The target is a STAS domain-containing protein from a Verrucomicrobiota bacterium.

Target sequence: MKRAAQLRISEKIEGQDRILSFHGSADILSMPSVQALLSRYSREEIRLLLVDLSETEFINSPVWAVITLYARKQRDQSRVAIIGMSERIKGSFEMMGLQKELLTFPDIETARRELLQ

Starting antibody Fv, numbered sequentially along each chain: VH: EVQLQESGPSLVKPSQTLSLTCSVTGDSITSDDGSWIRKFPGNKLEYMGYIDYKGGTNYHPSLKSRISITRDTSKNQYYLQLNSVTTEDTATYYCARWGLGYWGQGTSVTVSS VL: DIVLTQSPATLSVTPGDSVSLSCRASQSVDLKLHWYQQKSHESPRLLIKYAYILNSGIPSRFSGSGSGTDFTLSINSVETEDFGMYFCQQSNELPYTFGGGTKLEIK

This is the structural model for those sequences.
């Protein structure tokens, strides 16, 4: 029986920008950590939030919902994008219709170029 | 600041090859994709194709047999070649970068005998 | 190819009016829909990228909305410099395509 690796979240702070990297699996046990980070960000003046999923094994719908809600609430003040989804994660992302809610880019450099210009 | 400038002939005869140059200043063309777009009389815009930052190309299917987009990274230029032109290729030609956020001034090309 | 249908073809307004321009895609383009303005004898100018993101240097009276197949460009309180052509463009699927344009003109 295989279990997904425990989620580890790395935060990189670059002025008004934040890069959150998810390593392993973001599931219901990960919710408090993700919610706490995004709640803190909503009180800061964040220009750009990138959620880097390039080392993410899977992510469930409750975690997606938290990210999506943050992006909607911050639309006027902050730009949010998802980076580096694997084909497996992309499949579930599209099944939930999230491509109509969240911007995605292949990597951080592309996202910065497209969103901060 | 990034600037793009198209150059080339303003008149080309039918069946000849149209060759245009896009000169880029203010940034290296290796940092983004380069695109060619044309605007026909009557305000119709057509995306012709691009050359990506690694040198790979993608062309509009209707042009694939007669178009070539190339670049010279040492001169920081993009090139458009369109073979076997007809009067239907009369248009203003633009080069552009960064998701069409940076456009050149455009160059008017008439294909006429 | 994805067809973008813009309506109306022409929109006549008085400065100070608020207006909405429509762009409908023949299939979903997700959020990858962009809006351009082109005035006479000028190059196109990017206004809105990715459906709702205001491009740098564009006045806040411009805004964009929509996703999937239906998109709207809104101008709150039109100014005299806003008259001209407006085009939508999709970047979801190659070949990228443009709409036929909406002409915004003074009434």

All structures and binding outcomes here are computed predictions, untested by experiment.

## Trial 1: CDR-H3 and CDR-L2

Heavy-chain p.Gly99Leu + light-chain p.Leu54Asp changed a glycine that grazed target Glu114 and a leucine whose backbone hydrogen-bonded to target Arg79. The calculation disfavored the pair relative to the starting design. No reliable pose emerged, and the two effects could not be separated.

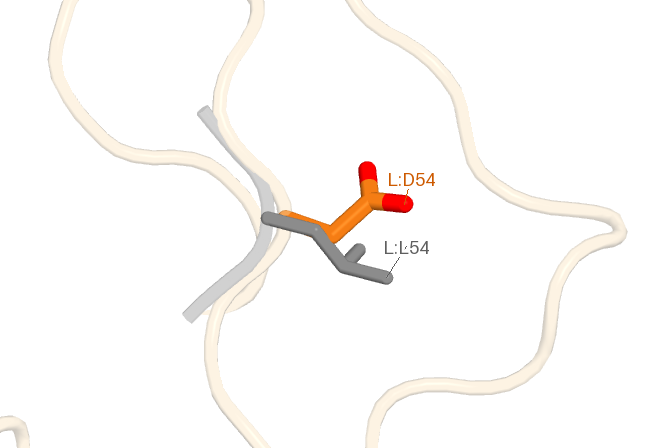
Light-chain p.Leu54Asp, with no target residue near enough to draw; close-ups show old side chains gray, new ones orange and target residues blue. These views use one predicted model apiece and draw its polar contacts as dashes; the text follows the consensus of the predictions, so the two can differ.

## Trial 2: A hydroxyl

Light-chain p.Tyr52Phe removed the hydroxyl from a CDR-L2 ring resting against target Arg75. This was predicted to diminish binding. The complex could not be modelled confidently, hinting that the polar tip mattered in these charged surroundings.

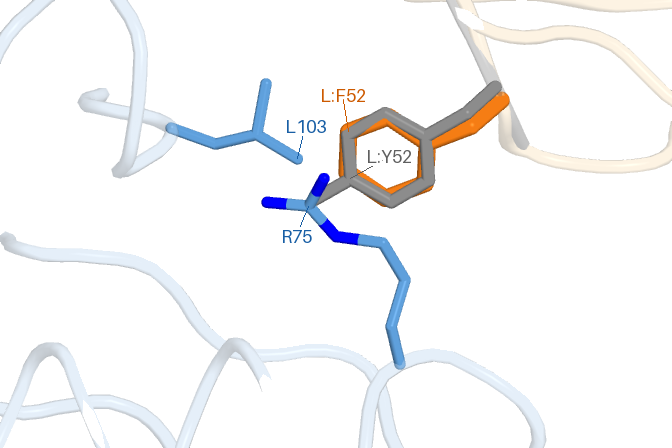
Light-chain p.Tyr52Phe with target Arg75 and Leu103.

## Trial 3: Redistributing bulk

Light-chain p.Leu31Tyr + p.Tyr52Gly enlarged a CDR-L1 leucine nestled against target Lys100, Glu101, Leu102 and Leu103, and removed the ring beside target Arg75. The combination was predicted to be harmful. It gave no dependable pose; crowding at one site or lost packing at the other could have been responsible.

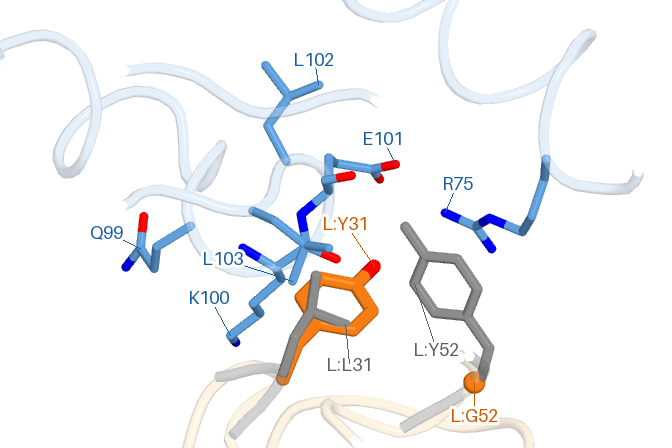
Light-chain p.Leu31Tyr + p.Tyr52Gly overlaid on the earlier pose, with target Arg75 and Gln99 through Leu103.

## Trial 4: An amide in CDR-H3

Heavy-chain p.Leu100Asn replaced a leucine with no stable target contact. The calculation strongly favored it, and it became the current lead. The new asparagine lay against target Gln117, while heavy-chain Trp98 gained a hydrogen bond to target Glu114. A small amide probably suited this polar end of the target better than a greasy side chain.

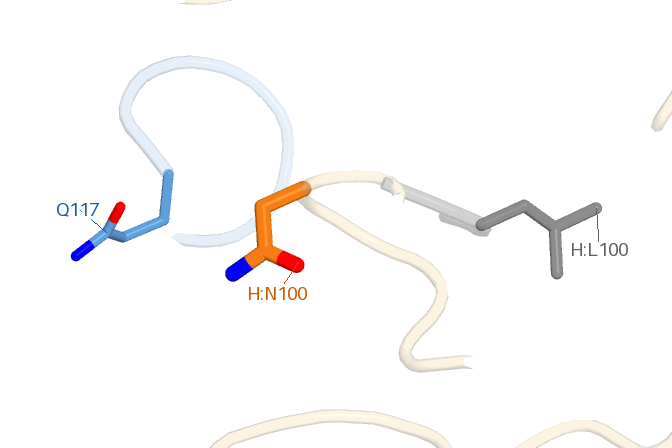
Heavy-chain p.Leu100Asn with target Gln117, the old binder overlaid on the new pose.

## Trial 5: Light-chain position 54

Light-chain p.Leu54Asp was now tested alone, at the residue whose backbone bonded to target Arg79. It was predicted to diminish binding sharply, and no credible pose remained. The contacts did not explain this, since aspartate has the same backbone groups as leucine.

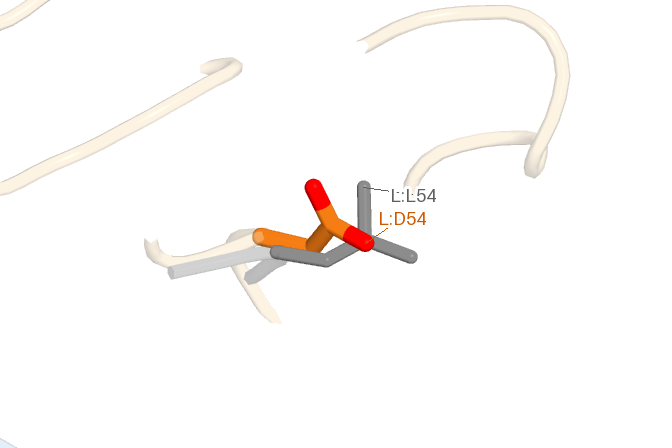
Light-chain p.Leu54Asp, with no target residue within drawing range.

## Trial 6: Beside two arginines

Heavy-chain p.Asp32Asn + light-chain p.Tyr52Leu altered a CDR-H1 aspartate salt-bridged to target Arg113 and the tyrosine against target Arg75. Together they were disfavored by the calculation.

Heavy-chain Asn32 hydrogen-bonded to target Gln117, and light-chain Leu52 touched target Asp76, Ser78 and Arg79 instead of Arg75. Heavy-chain Asn100 lost Gln117, light-chain Tyr50 stopped packing against target Glu114, and light-chain Leu54 lost its bond to Arg79. The new contacts apparently failed to compensate.

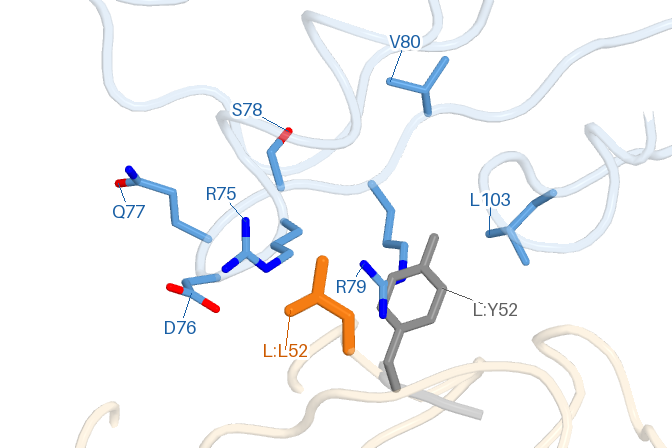
Light-chain p.Tyr52Leu with target Arg75 through Val80 and Leu103.

## Trial 7: Around target Arg113

Heavy-chain p.Asp32Asn + p.Tyr53Phe neutralized the same aspartate and trimmed the hydroxyl from a CDR-H2 tyrosine, both of which lay against target Arg113. Predicted to boost binding, this pair became the current lead.

Both new residues still packed against Arg113, and Asn32 hydrogen-bonded to target Gln117, which heavy-chain Asn100 no longer touched. The salt bridge thus seemed dispensable, casting suspicion on the light-chain leucine in trial 6. Neither mutation could be credited alone.

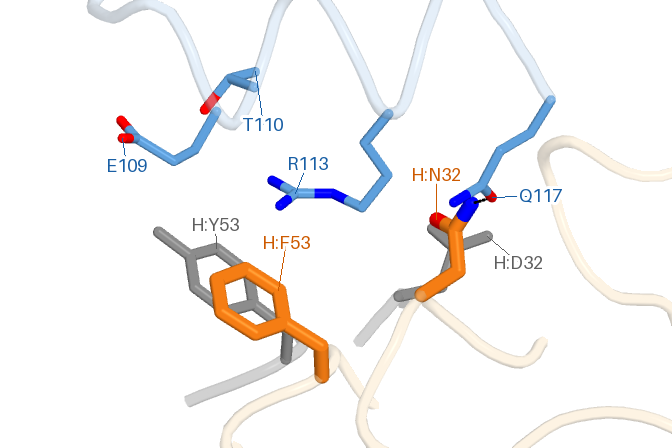
Heavy-chain p.Asp32Asn + p.Tyr53Phe with target Glu109, Thr110, Arg113 and Gln117.

## Trial 8: Neighbors in CDR-L1

Light-chain p.Asp30Tyr + p.Leu31Pro replaced the residues touching target Gln99 and Lys100 through Leu103, respectively. The calculation disfavored the result.

The antibody adopted a different pose. Its Tyr30 hydrogen-bonded to the backbone of target Leu29 and touched target Pro32, while its Pro31 met target Pro32 and Ser33. A bulkier, stiffer loop may have fitted the original patch poorly.

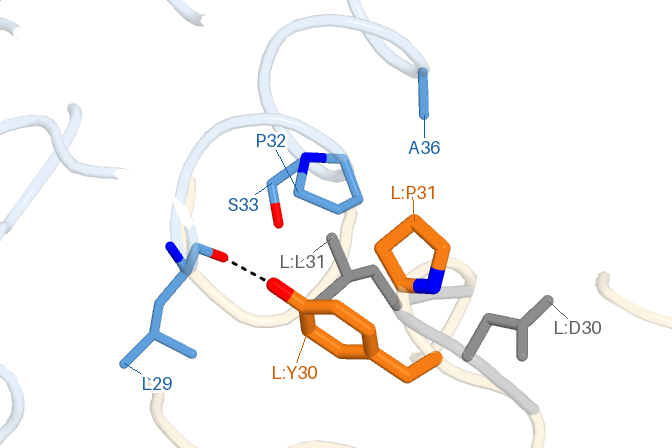
Light-chain p.Asp30Tyr + p.Leu31Pro with target Leu29, Pro32, Ser33 and Ala36, the old binder overlaid on the new pose.

## Trial 9: A charge in CDR-L1

Light-chain p.Leu31Asp put an acid in place of the leucine contacting target Lys100 through Leu103. It was predicted to be very harmful. With no trustworthy pose, the reason was an inference: aspartate would give up nonpolar packing against two target leucines and bring negative charge near target Glu101.

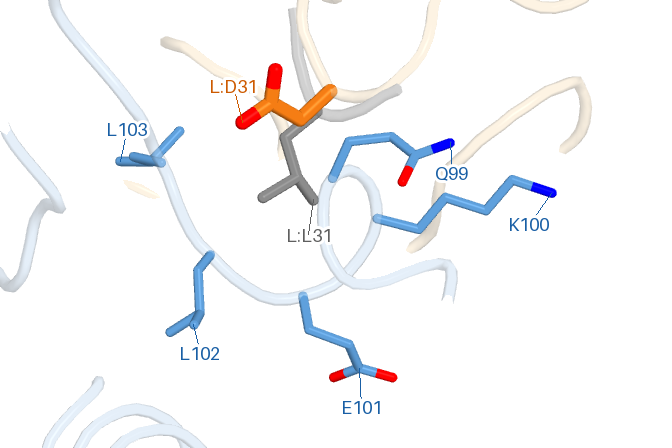
Light-chain p.Leu31Asp overlaid on the earlier pose, with target Gln99 through Leu103.

## Trial 10: Opposite charges

Heavy-chain p.Ser31Arg + p.Phe53Glu changed a serine that brushed target Arg113 and Gln117 and the ring against Arg113. The pair was predicted to be harmless but no improvement, so the current lead stayed.

Heavy-chain Arg31 only skimmed Arg113, and Glu53 found no lasting partner. Heavy-chain Asn32 and Trp98 lost their hydrogen bonds, while light-chain Ile53 gained contact with target Leu103. That gain may have offset the losses.

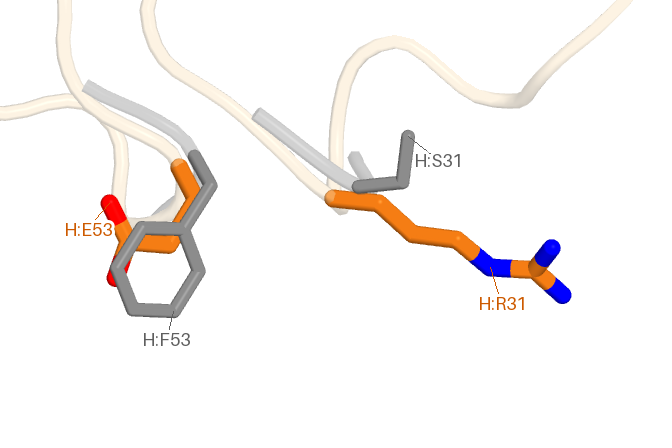
Heavy-chain p.Ser31Arg + p.Phe53Glu, the old binder overlaid on the new pose, with no target residue close enough to show.

## Trial 11: A serine in CDR-H2

Heavy-chain p.Asp52Ser changed an aspartate lacking any consistent target contact. The calculation was indifferent, and the mutation was not kept. Serine also found no partner, which probably explained the tolerance, although heavy-chain Asn32 lost its bond to target Gln117.

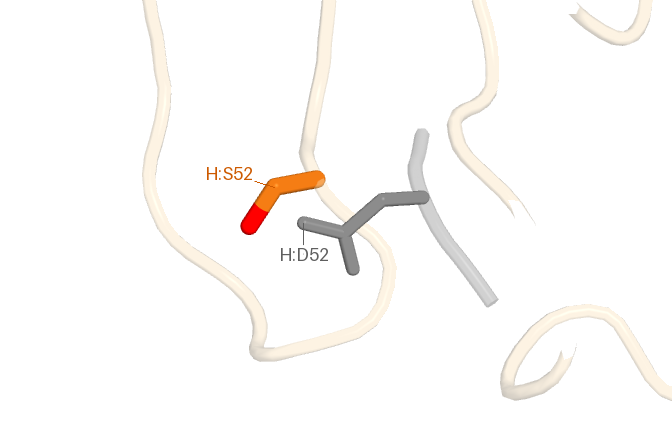
Heavy-chain p.Asp52Ser, with no target residue near enough to appear.

## Trial 12: Neighbors in CDR-L2

Light-chain p.Tyr52Arg + p.Ile53Pro replaced the side chains against target Arg75 and Arg79, respectively. A large drop in binding was predicted.

Light-chain Arg52 hydrogen-bonded to the backbone of target Glu101, and Pro53 still touched Arg79. Light-chain Lys49 moved clear of Arg79's like charge but lost a bond to the backbone of target Gln117. Target Glu114 lost its packing with light-chain Tyr50 and acquired an acidic neighbor, heavy-chain Asp33. Reshaping this loop seemed to unsettle the wider interface.

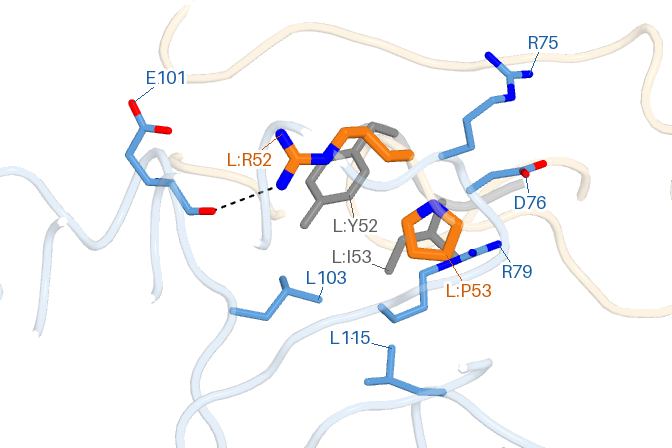
Light-chain p.Tyr52Arg + p.Ile53Pro with target Arg75, Asp76, Arg79, Glu101, Leu103 and Leu115.

## Trial 13: Moving an amide

Heavy-chain p.Ser31Asn + p.Asn32Ser swapped the serine grazing target Arg113 and Gln117 with the asparagine that packed against the former and bonded to the latter. Predicted binding hardly changed, and the current lead stood. Heavy-chain Ser32 made only glancing contacts, but Asn31 bonded to Gln117 through its own backbone, perhaps replacing the lost link.

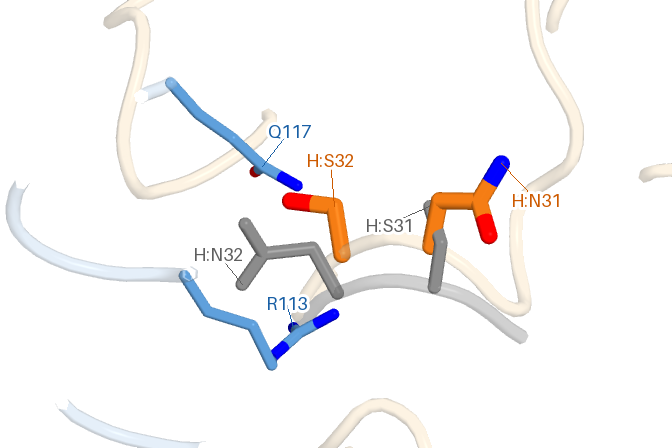
Heavy-chain p.Ser31Asn + p.Asn32Ser with target Arg113 and Gln117.

## Trial 14: Two basic residues

Heavy-chain p.Ser31Lys + light-chain p.Leu54Arg changed the serine near target Arg113 and Gln117 and the leucine backbone-bonded to target Arg79. The pair was predicted to be helpful and became the current lead.

Heavy-chain Lys31 merely brushed Arg113, and light-chain Arg54 kept the backbone bond, so the contacts offered no explanation. Given the aspartate result in trial 5, position 54 may prefer positive to negative charge, but arginine was never tested alone.

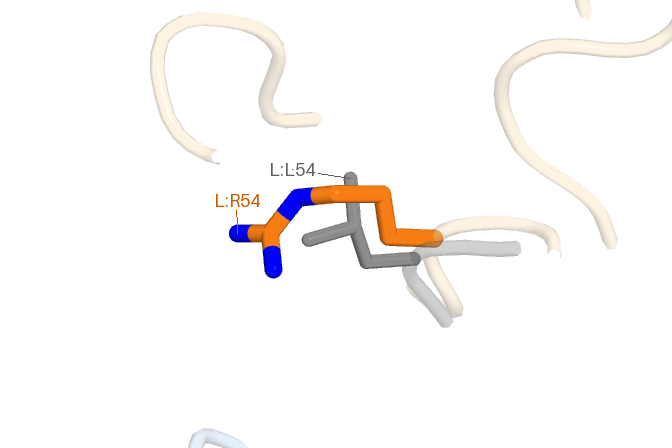
Light-chain p.Leu54Arg, with no target residue close enough to draw.

## Trial 15: Ring to amide

Light-chain p.Tyr50Gln replaced a CDR-L2 tyrosine that lay against target Leu103, Phe105 and Glu114 and hydrogen-bonded to that glutamate. The calculation strongly disfavored it, finding no convincing pose. Glutamine can form hydrogen bonds, but probably could not replace the ring's broad nonpolar face.

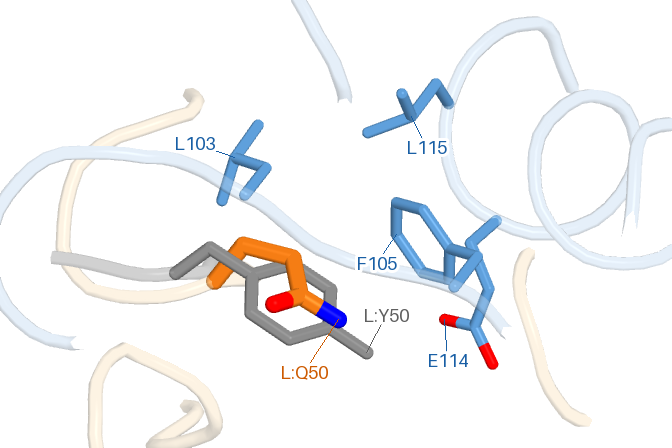
Light-chain p.Tyr50Gln with target Leu103, Phe105, Glu114 and Leu115.

## Trial 16: Two hydroxyls

Heavy-chain p.Asp33Tyr + p.Gly99Ser altered an aspartate without a regular target partner and a glycine just reaching target Gln117. The pair was predicted to be neutral and was set aside.

Heavy-chain Tyr33 grazed target Arg113 and Ser99 settled against target Glu114, while heavy-chain Asn32 and Trp98 stopped packing against those respective residues. The exchanges appeared to cancel.

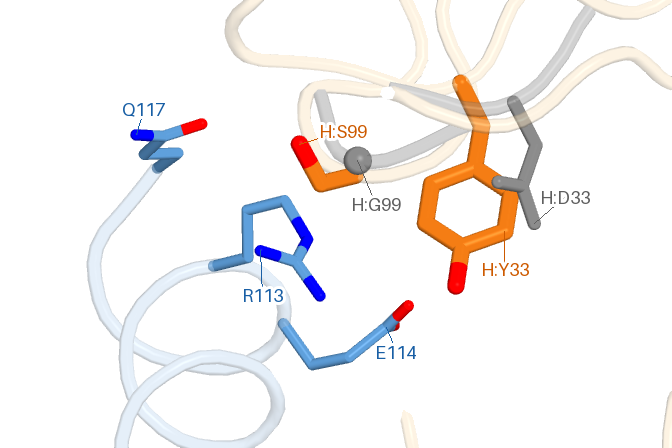
Heavy-chain p.Asp33Tyr + p.Gly99Ser with target Arg113, Glu114 and Gln117.

## Trial 17: Either side of target Leu103

Light-chain p.Leu31Phe + p.Tyr50Asn changed the leucine against target Lys100 through Leu103 and the tyrosine spanning target Leu103, Phe105 and Glu114. This was predicted to diminish binding severely, and the placement became uncertain. Losing the tyrosine ring may have been enough, as in trial 15, leaving the phenylalanine's effect unknown.

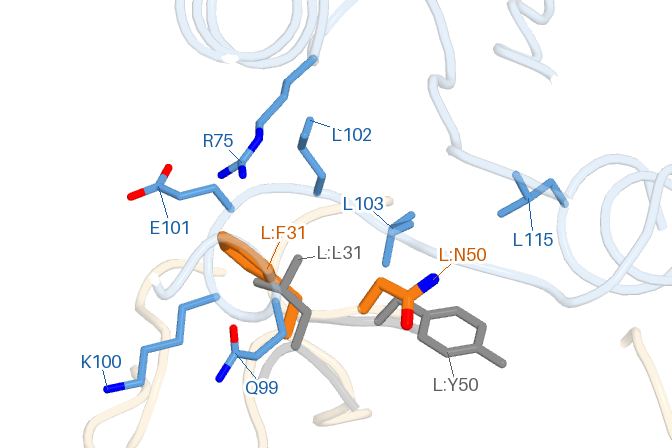
Light-chain p.Leu31Phe + p.Tyr50Asn overlaid on the earlier pose, with target residues including Gln99 through Leu103.

## What this target wants

The best design came from trial 14 and carried heavy-chain p.Ser31Lys + p.Asp32Asn + p.Tyr53Phe + p.Leu100Asn with light-chain p.Leu54Arg. Its interface was confidently modelled, and the calculation strongly favored it over the start.

Final sequence: VH: EVQLQESGPSLVKPSQTLSLTCSVTGDSITKNDGSWIRKFPGNKLEYMGYIDFKGGTNYHPSLKSRISITRDTSKNQYYLQLNSVTTEDTATYYCARWGNGYWGQGTSVTVSS VL: DIVLTQSPATLSVTPGDSVSLSCRASQSVDLKLHWYQQKSHESPRLLIKYAYIRNSGIPSRFSGSGSGTDFTLSINSVETEDFGMYFCQQSNELPYTFGGGTKLEIK

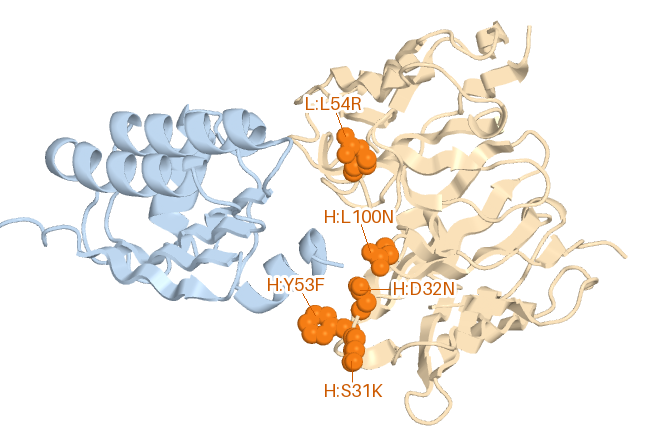
The final complex, with the target pale blue, the binder pale orange and side chains differing from the start as orange spheres.

In the light chain, the predictions favored keeping nonpolar Leu31 against target Lys100 through Leu103, aromatic Tyr50 across target Leu103, Phe105 and Glu114, and Tyr52, hydroxyl included, against target Arg75. Every variant touching these positions was disfavored, though many carried a second mutation. Light-chain position 54 held target Arg79 through its backbone and accepted leucine or arginine.

In the heavy chain, the predictions favored a small amide over leucine at position 100, with Trp98 bonding to target Glu114. Asn32 and Phe53 together suited the surface around target Arg113 and Gln117 without a salt bridge, and this region tolerated considerable change.

The calculations argued most clearly against aspartate at light-chain 31 or 54 and against replacing light-chain Tyr50 with an amide. Both variants that put proline into a contacting light-chain loop were also disfavored.